# Reading a nanobody interface with an Actinoplanes deaminase

The target is a deaminase from Actinoplanes, possibly a single domain of it.

Target sequence: MTPDELVRATITAAEDGMAAGEMPIGAVVEYGGEIIATAYTQDRRRQQRLVHADLLAMTDADGQLGWRPRTHPVRLAVNLEPCLMCMGAAMALRVDEVYFGLESPADGAADLGSVWNV

The binder is a 122-residue nanobody.

Starting sequence: QVQLQESGGGLVQAGGSLRLSCAASGNISNTFARGWYRQAPGKEREFVASILSGGSLVYADSVKGRFTISRDNAKNTVYLQMNSLKPEDTAVYYCAVIILEGRTRLDLREYWGQGTQVTVSS

The predicted pose of the binder on its target:
């Protein structure tokens, strides 16, 4: 999937989170051209400070990928720049690429963040 | 530093319409989200509608098709057009803004208005 498609999927997750009463922060993990994990932040519902969207999505992806050899890049996308905790989790999971950003206001420009290798 | 002022609440008969306004003062240039919440007597505050920084619009299921959120950036104002009002829409309506005062979620700040009463009679 393109970086724009991944970031748009995070916005859908963020909208779901907001409708559930959370801050509108969403994350997806893509592997092999497919989104394998989607999450929104849950710190209000769970009353826990660490249940960030990106951490939840990566934890789910980790369980699915397991210890098998990877045949594709692991890509994380988040609609807001990950904090140091979640970047550390991305390094531990050996995420290959991280995208972050927000769609621009109704004037139509998407604002994409940075890419880095773990 | 950011202040929010709601207006447009009042008493209306079921099936009627109201338009709420939320004017912001102070620096809101890094707005992450703006929106509306409501709290009925004896209930928890609930989400109503929001505009995300990318322009995406979010509605609670209970108001979809009846309420429309919009903004006027020149006036730093967000509106909630409420149509086909029902008695269960009776609540204090709060506007809120989430400002990104840095780079990550740890830098998000929420500001709230004082609320405006909406009463829908049958």

The site on the target combines a helix bearing E15, M18 and A19, a hydrophobic loop patch of M23, P24, I25 and L80, and charged residues including D43, R44 and E81. The nanobody engages it through its framework and three binding loops, CDR1 to CDR3.

All structures and outcomes here are computed predictions, untested by experiment. Each trial makes one or two swaps in the parent, the best design so far. Residues are the binder's unless labelled as the target's, and numbering is sequential along each chain, without an antibody scheme.

## Trial 1: S53->R and L106->G

S53 in CDR2 grazes target L102, E103 and S104, while L106 in CDR3 rests on target C83. In the model, the pair appears to impair binding. R53 forms salt bridges with target E103 and D111, but G106 holds no lasting contact. Losing the leucine may outweigh the new charge pairs.

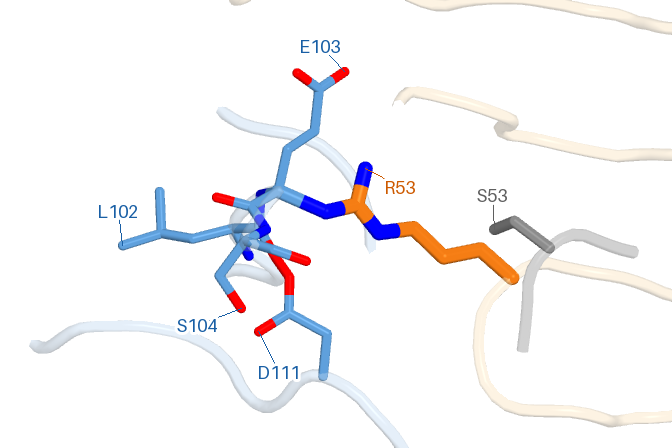
S53->R near target L102, E103, S104 and D111, with the old side chain gray, the new one orange and target residues blue. In every panel, a dashed line is a polar contact in that particular model; the discussion ignores those that don't recur across predictions.

## Trial 2: L52->F and S53->G

L52 in CDR2 lies against target P24, next to the lightly engaged S53. In a word, the prediction is: worse. F52 reaches target E15, M18, P24 and E103, and G53 skims target E103. The binder shifts, parting F32 from target I25 and breaking S56's hydrogen bond to target E15, which may cost more than the ring gains.

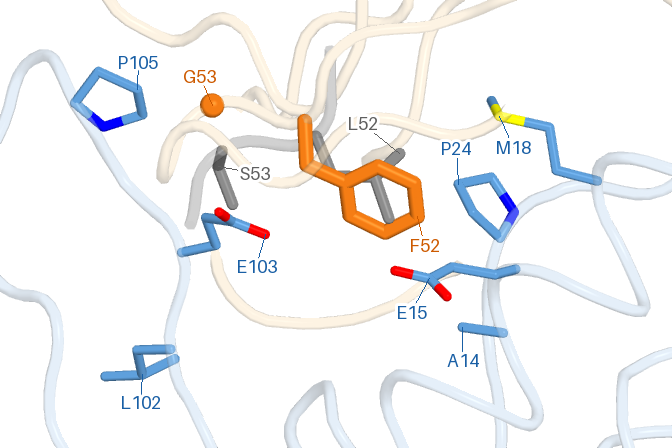
L52->F and S53->G, with target E15, M18, P24 and E103.

## Trial 3: T104->N and R105->Q

In CDR3, T104 covers target E81, P82 and C83. R105 lies against target I25 and H52, hydrogen-bonds to target T41 and pairs with target D43. With these swaps, predicted binding comes out about equal to the parent's. N104 loses target P82, and Q105 trades arginine's polar links for a hydrogen bond to target H52. That bond, plus L108 reaching target I25, may compensate. Ties leave the parent in place.

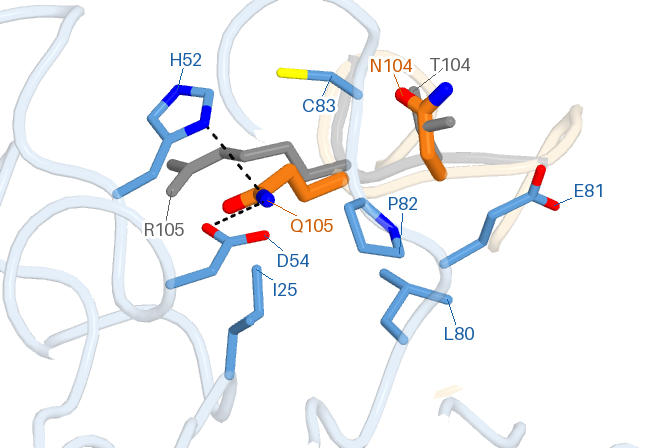
T104->N and R105->Q, with target I25, H52, E81 and C83.

## Trial 4: S56->L

S56 in CDR2 touches target E15 and hydrogen-bonds to it. The swap appears highly detrimental to modelled binding. No reliable bound arrangement emerges, so new contacts cannot be read. Leucine is bulkier and has no hydroxyl, and either difference could matter beside a carboxylate.

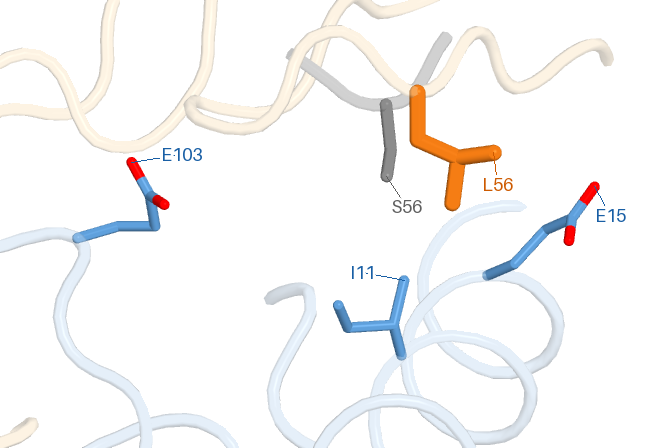
S56->L, with target I11, E15 and E103.

## Trial 5: S53->K and S56->V

S53 only brushes the target, whereas S56 bonds to target E15. Predicted consequence of swapping both: weakened binding. K53 meets target E103, and V56 sits against target I11 and E15. Valine's side chain cannot hydrogen-bond, making it the likelier culprit, though the pair does not isolate it.

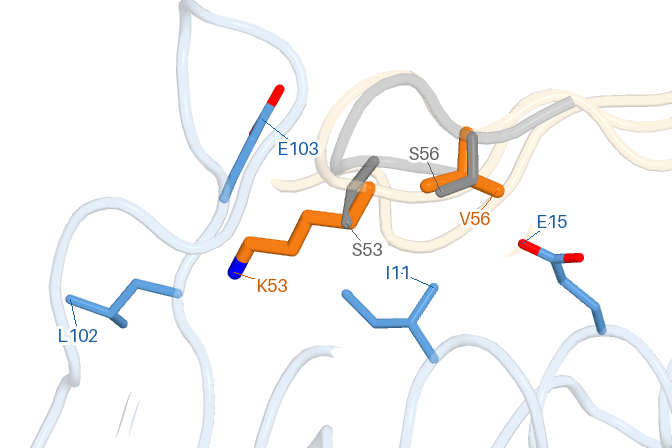
S53->K and S56->V, with target I11, E15, L102 and E103.

## Trial 6: G55->Q and R103->H

G55 in CDR2 has no consistent partner, and R103 in CDR3 forms a salt bridge with target E81. The binder carrying both swaps is predicted to underperform the parent. Q55 finds target A106, but H103 only skims target L80 and E81. Histidine, shorter and mostly uncharged, probably serves that acid poorly.

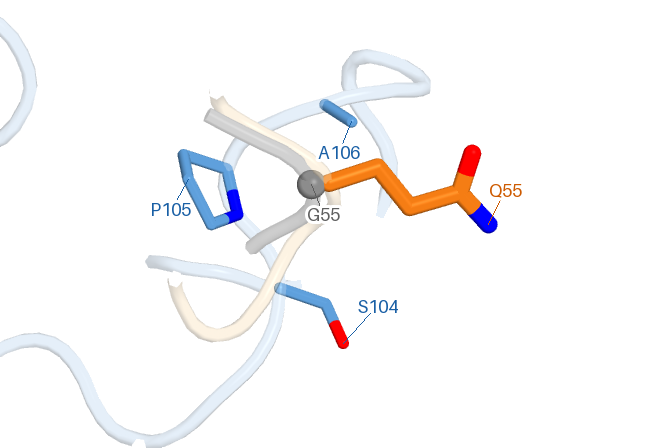
G55->Q, with target S104, P105 and A106.

## Trial 7: F32->I

F32 in CDR1 spreads over target P24, I25 and L80. The swap appears to have little effect on computed binding. I32 touches target L102 instead, L100 leaves target L80, and L108 picks up target I25. One set of hydrophobic contacts seems to replace another.

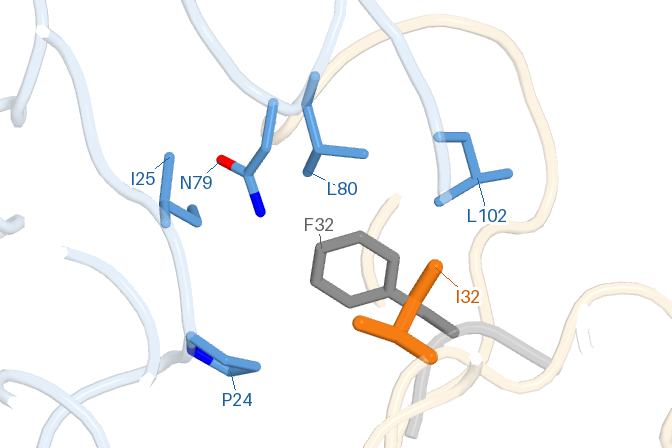
F32->I, with target P24, I25, L80 and L102.

## Trial 8: R105->S

R105 spans target I25, T41, D43 and H52. With serine there, expected binding comes out level with the parent's. S105 keeps only glancing contacts, and L108 again reaches target I25. The contacts do not fully explain why losing so much costs so little.

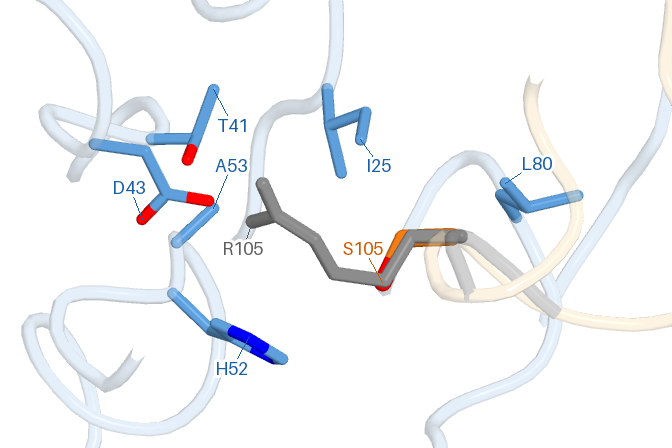
R105->S, with target I25, T41, D43 and H52.

## Trial 9: F32->L and G55->N

F32 covers target P24, I25 and L80, while G55 is unengaged. The pair appears detrimental to predicted binding. L32 retains only target P24, and N55 grazes target D107 and G108. Both trials replacing G55 fare worse, so glycine's backbone freedom may matter, but each includes another swap.

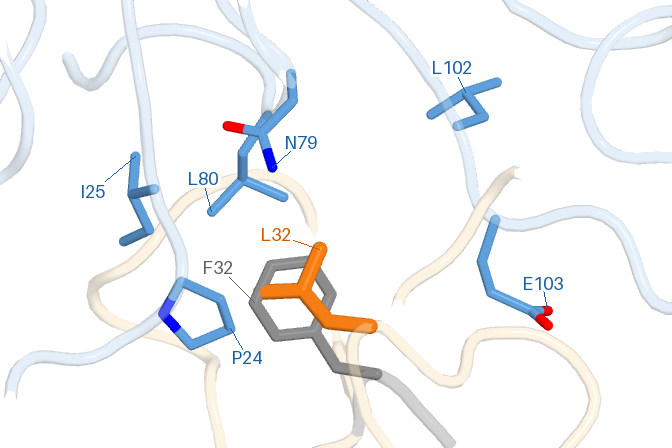
F32->L, with target P24, I25 and L80.

## Trial 10: G54->Y and R105->K

G54 in CDR2 brushes target E103, and R105 links target T41 and D43. Computed consequence: preserved binding. Y54 settles against target I11 and L102. K105 keeps the salt bridge and packing but loses the bond to target T41. A gain and a loss may cancel, or both may be minor.

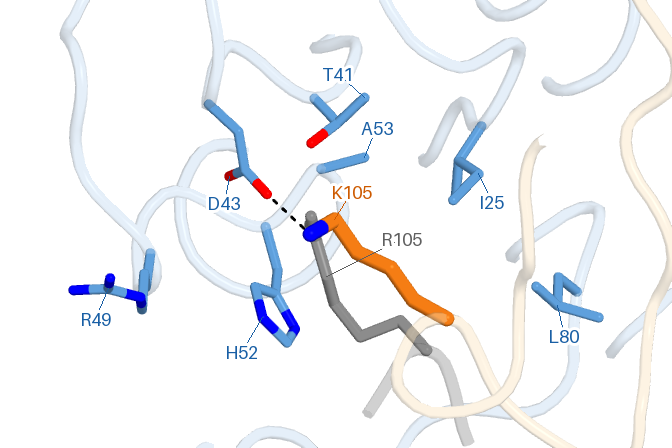
R105->K, with target I25, T41, D43 and H52.

## Trial 11: L57->H and T104->F

L57 in CDR2 makes no regular contact, and T104 rests on target E81, P82 and C83. This variant underperforms the parent in modelled binding. H57 stays unengaged, and F104 keeps threonine's partners. L106 loses target C83, perhaps crowded out by the ring.

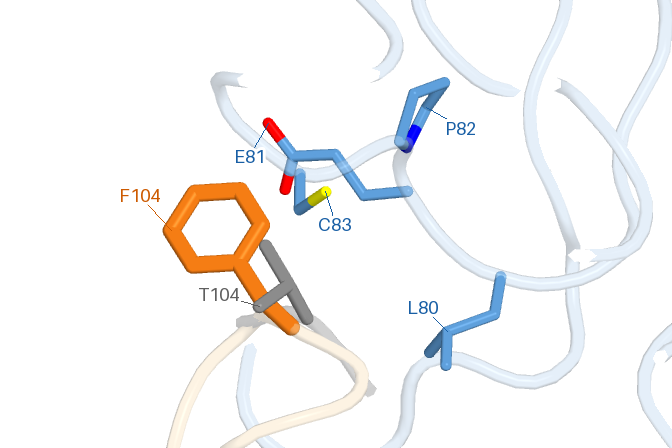
T104->F, with target L80, E81, P82 and C83.

## Trial 12: S53->K and L106->Y

S53 skims target L102, E103 and S104, and L106 touches target C83. Together, the swaps appear to improve predicted binding, and this design becomes the parent. The binder repositions, with K53 against target L102 and Y106 on target C83. Either larger side chain could offer better packing, and this trial cannot separate them.

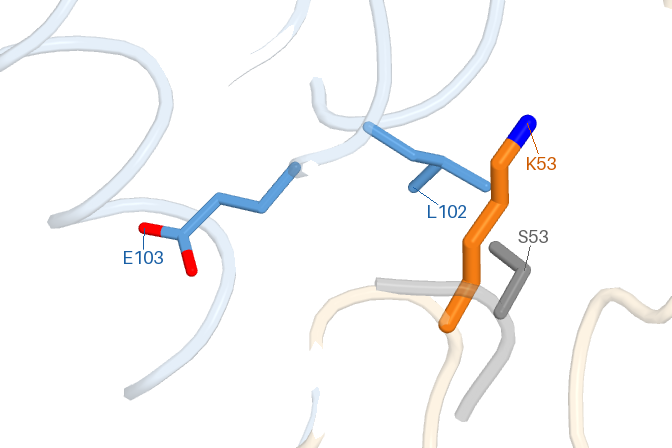
S53->K, with target L102 and E103.

## Trial 13: R103->T

In the new parent, R103 leans on target E81. Summed up in a word, the computed result is worse. The binder moves, and T103 hardly reaches target L80 and E81. As with histidine, the likely problem is lost length and positive charge near an acid.

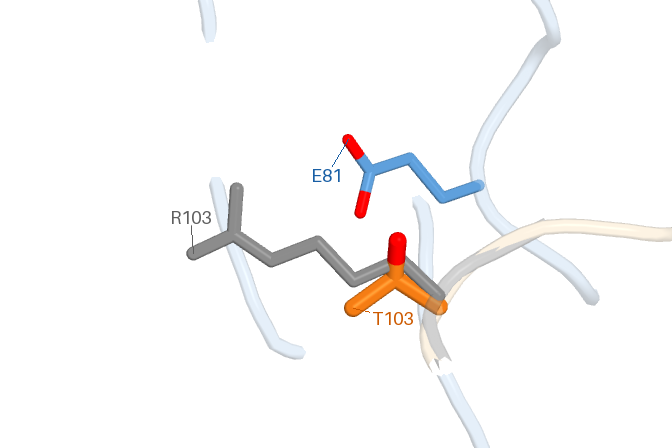
R103->T, with target E81.

## Trial 14: S56->M and Y59->W

S56 still bonds to target E15, while Y59 in CDR2 grazes target A19. With both swaps, predicted binding comes out far weaker than the parent's. The binder cannot be placed with confidence. Removing serine's hydroxyl is again a plausible cause, although tryptophan may contribute.

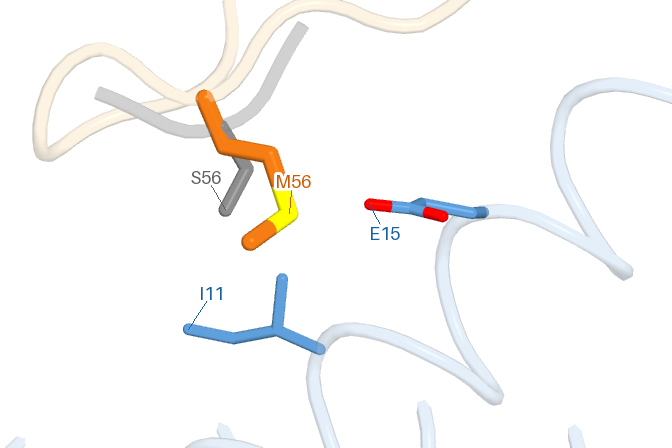
S56->M, with target I11 and E15.

## Trial 15: R105->T

R105 still engages target I25, T41, D43 and H52. The swap appears severely detrimental to computed binding. T105 touches target I25 and L80 and hydrogen-bonds to target H52, while the binder shifts and F32 loses target I25. Lost charge alone is a poor explanation, since the earlier parent tolerates serine and glutamine. Threonine's branched shape or the changed parent may be responsible.

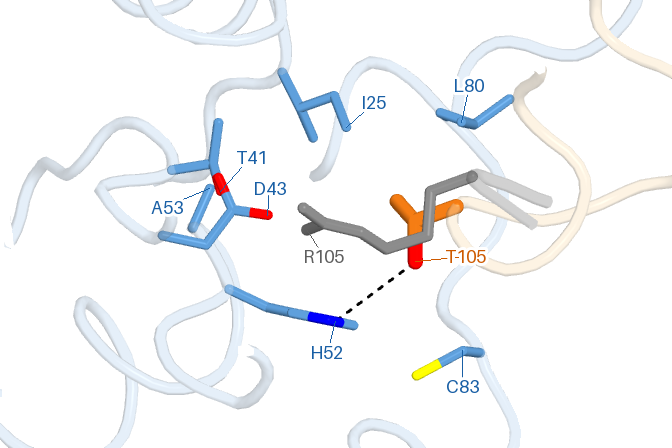
R105->T, with target I25, T41, D43, H52 and L80.

## Trial 16: K53->S

K53 lies against target L102, and this swap restores the original serine while retaining Y106. Expected consequence: preserved binding. The binder shifts, and S53 only brushes target L102 through P105. This points to Y106 as the main source of the gain in trial 12. The parent keeps K53.

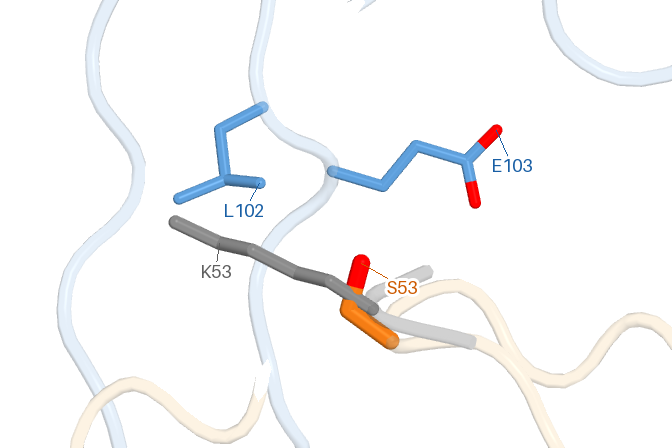
K53->S, with target L102 and E103.

## Trial 17: L57->F

L57 now makes glancing contact with target E15. The binder carrying phenylalanine is predicted to match the parent, which stays. F57 finds no stable partner, and a shift trades contacts elsewhere. This side chain probably contributes little to the interface.

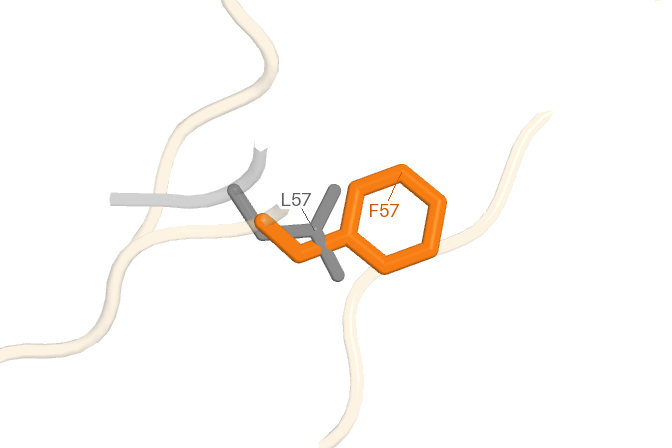
L57->F, with no target residue near enough to draw.

## Trial 18: L52->H

L52 sits against target E15 and P24. In the model, the swap appears to impair binding greatly. H52 touches target I11 and hydrogen-bonds to target E15 but leaves target P24. As the binder moves, framework F47 gives up target M18 and A19 to Y37, and F32 loses target I25. New polar bonds seem not to repay the disturbed packing.

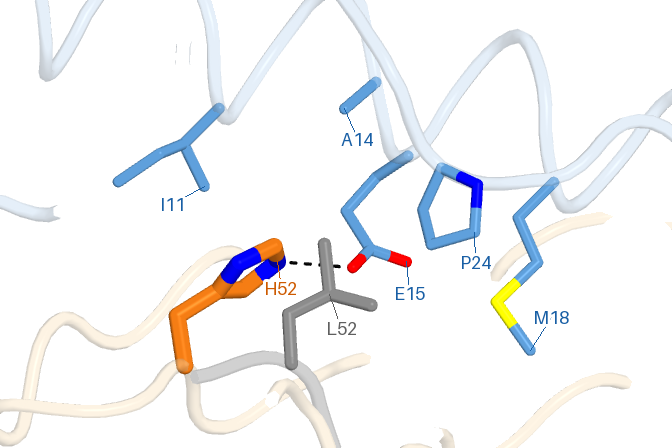
L52->H, with target I11, E15, M18 and P24.

## Trial 19: V58->S

V58 in CDR2 contacts target E15 and A19. If I had to sum up the prediction in a word, it would be better, and the swap is kept. S58 touches only target E15. The binder resettles, bringing A33 onto target M18, I98 onto target P24 and L108 onto target I25, although F32 and S56 lose some packing. A smaller side chain may let the whole face seat better.

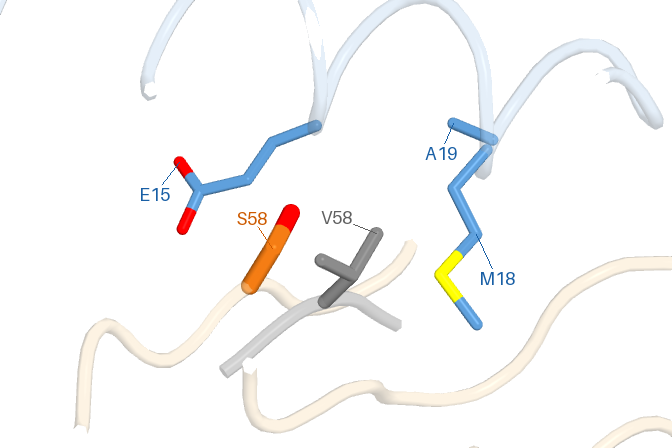
V58->S, with target E15, M18 and A19.

## The design with S53->K, V58->S and L106->Y

The best design carries these three swaps. It is predicted to bind far better than the starting nanobody, and its interface is modelled with confidence.

Final sequence: QVQLQESGGGLVQAGGSLRLSCAASGNISNTFARGWYRQAPGKEREFVASILKGGSLSYADSVKGRFTISRDNAKNTVYLQMNSLKPEDTAVYYCAVIILEGRTRYDLREYWGQGTQVTVSS

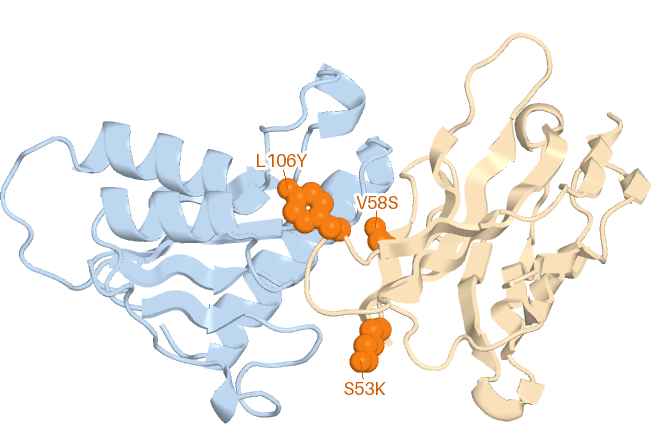
The final complex, with the target pale blue, the binder pale orange and the changed side chains as orange spheres.

## What this target wants from a binder

Along the target's helix, the predictions favor small polar side chains beside hydrophobic ones. S56 hydrogen-bonds to target E15, serine is preferred to valine at 58, and L52 and F47 supply nonpolar packing.

Across the target's loops, they favor tyrosine at 106 against target C83 and a long, positive R103 beside target E81. F32, I98, L100 and L108 cover the hydrophobic patch, and E110 pairs with target R44, though of these only F32 is varied. Arginine is the safest choice at 105, facing target D43, while positions 53 and 57 look more permissive.

The predictions argue against hydrophobic replacements at 56, rings at 52, shorter side chains at 103 and threonine at 105. They also caution against chasing extra local contacts, since a swap can add those while unseating the rest of the interface.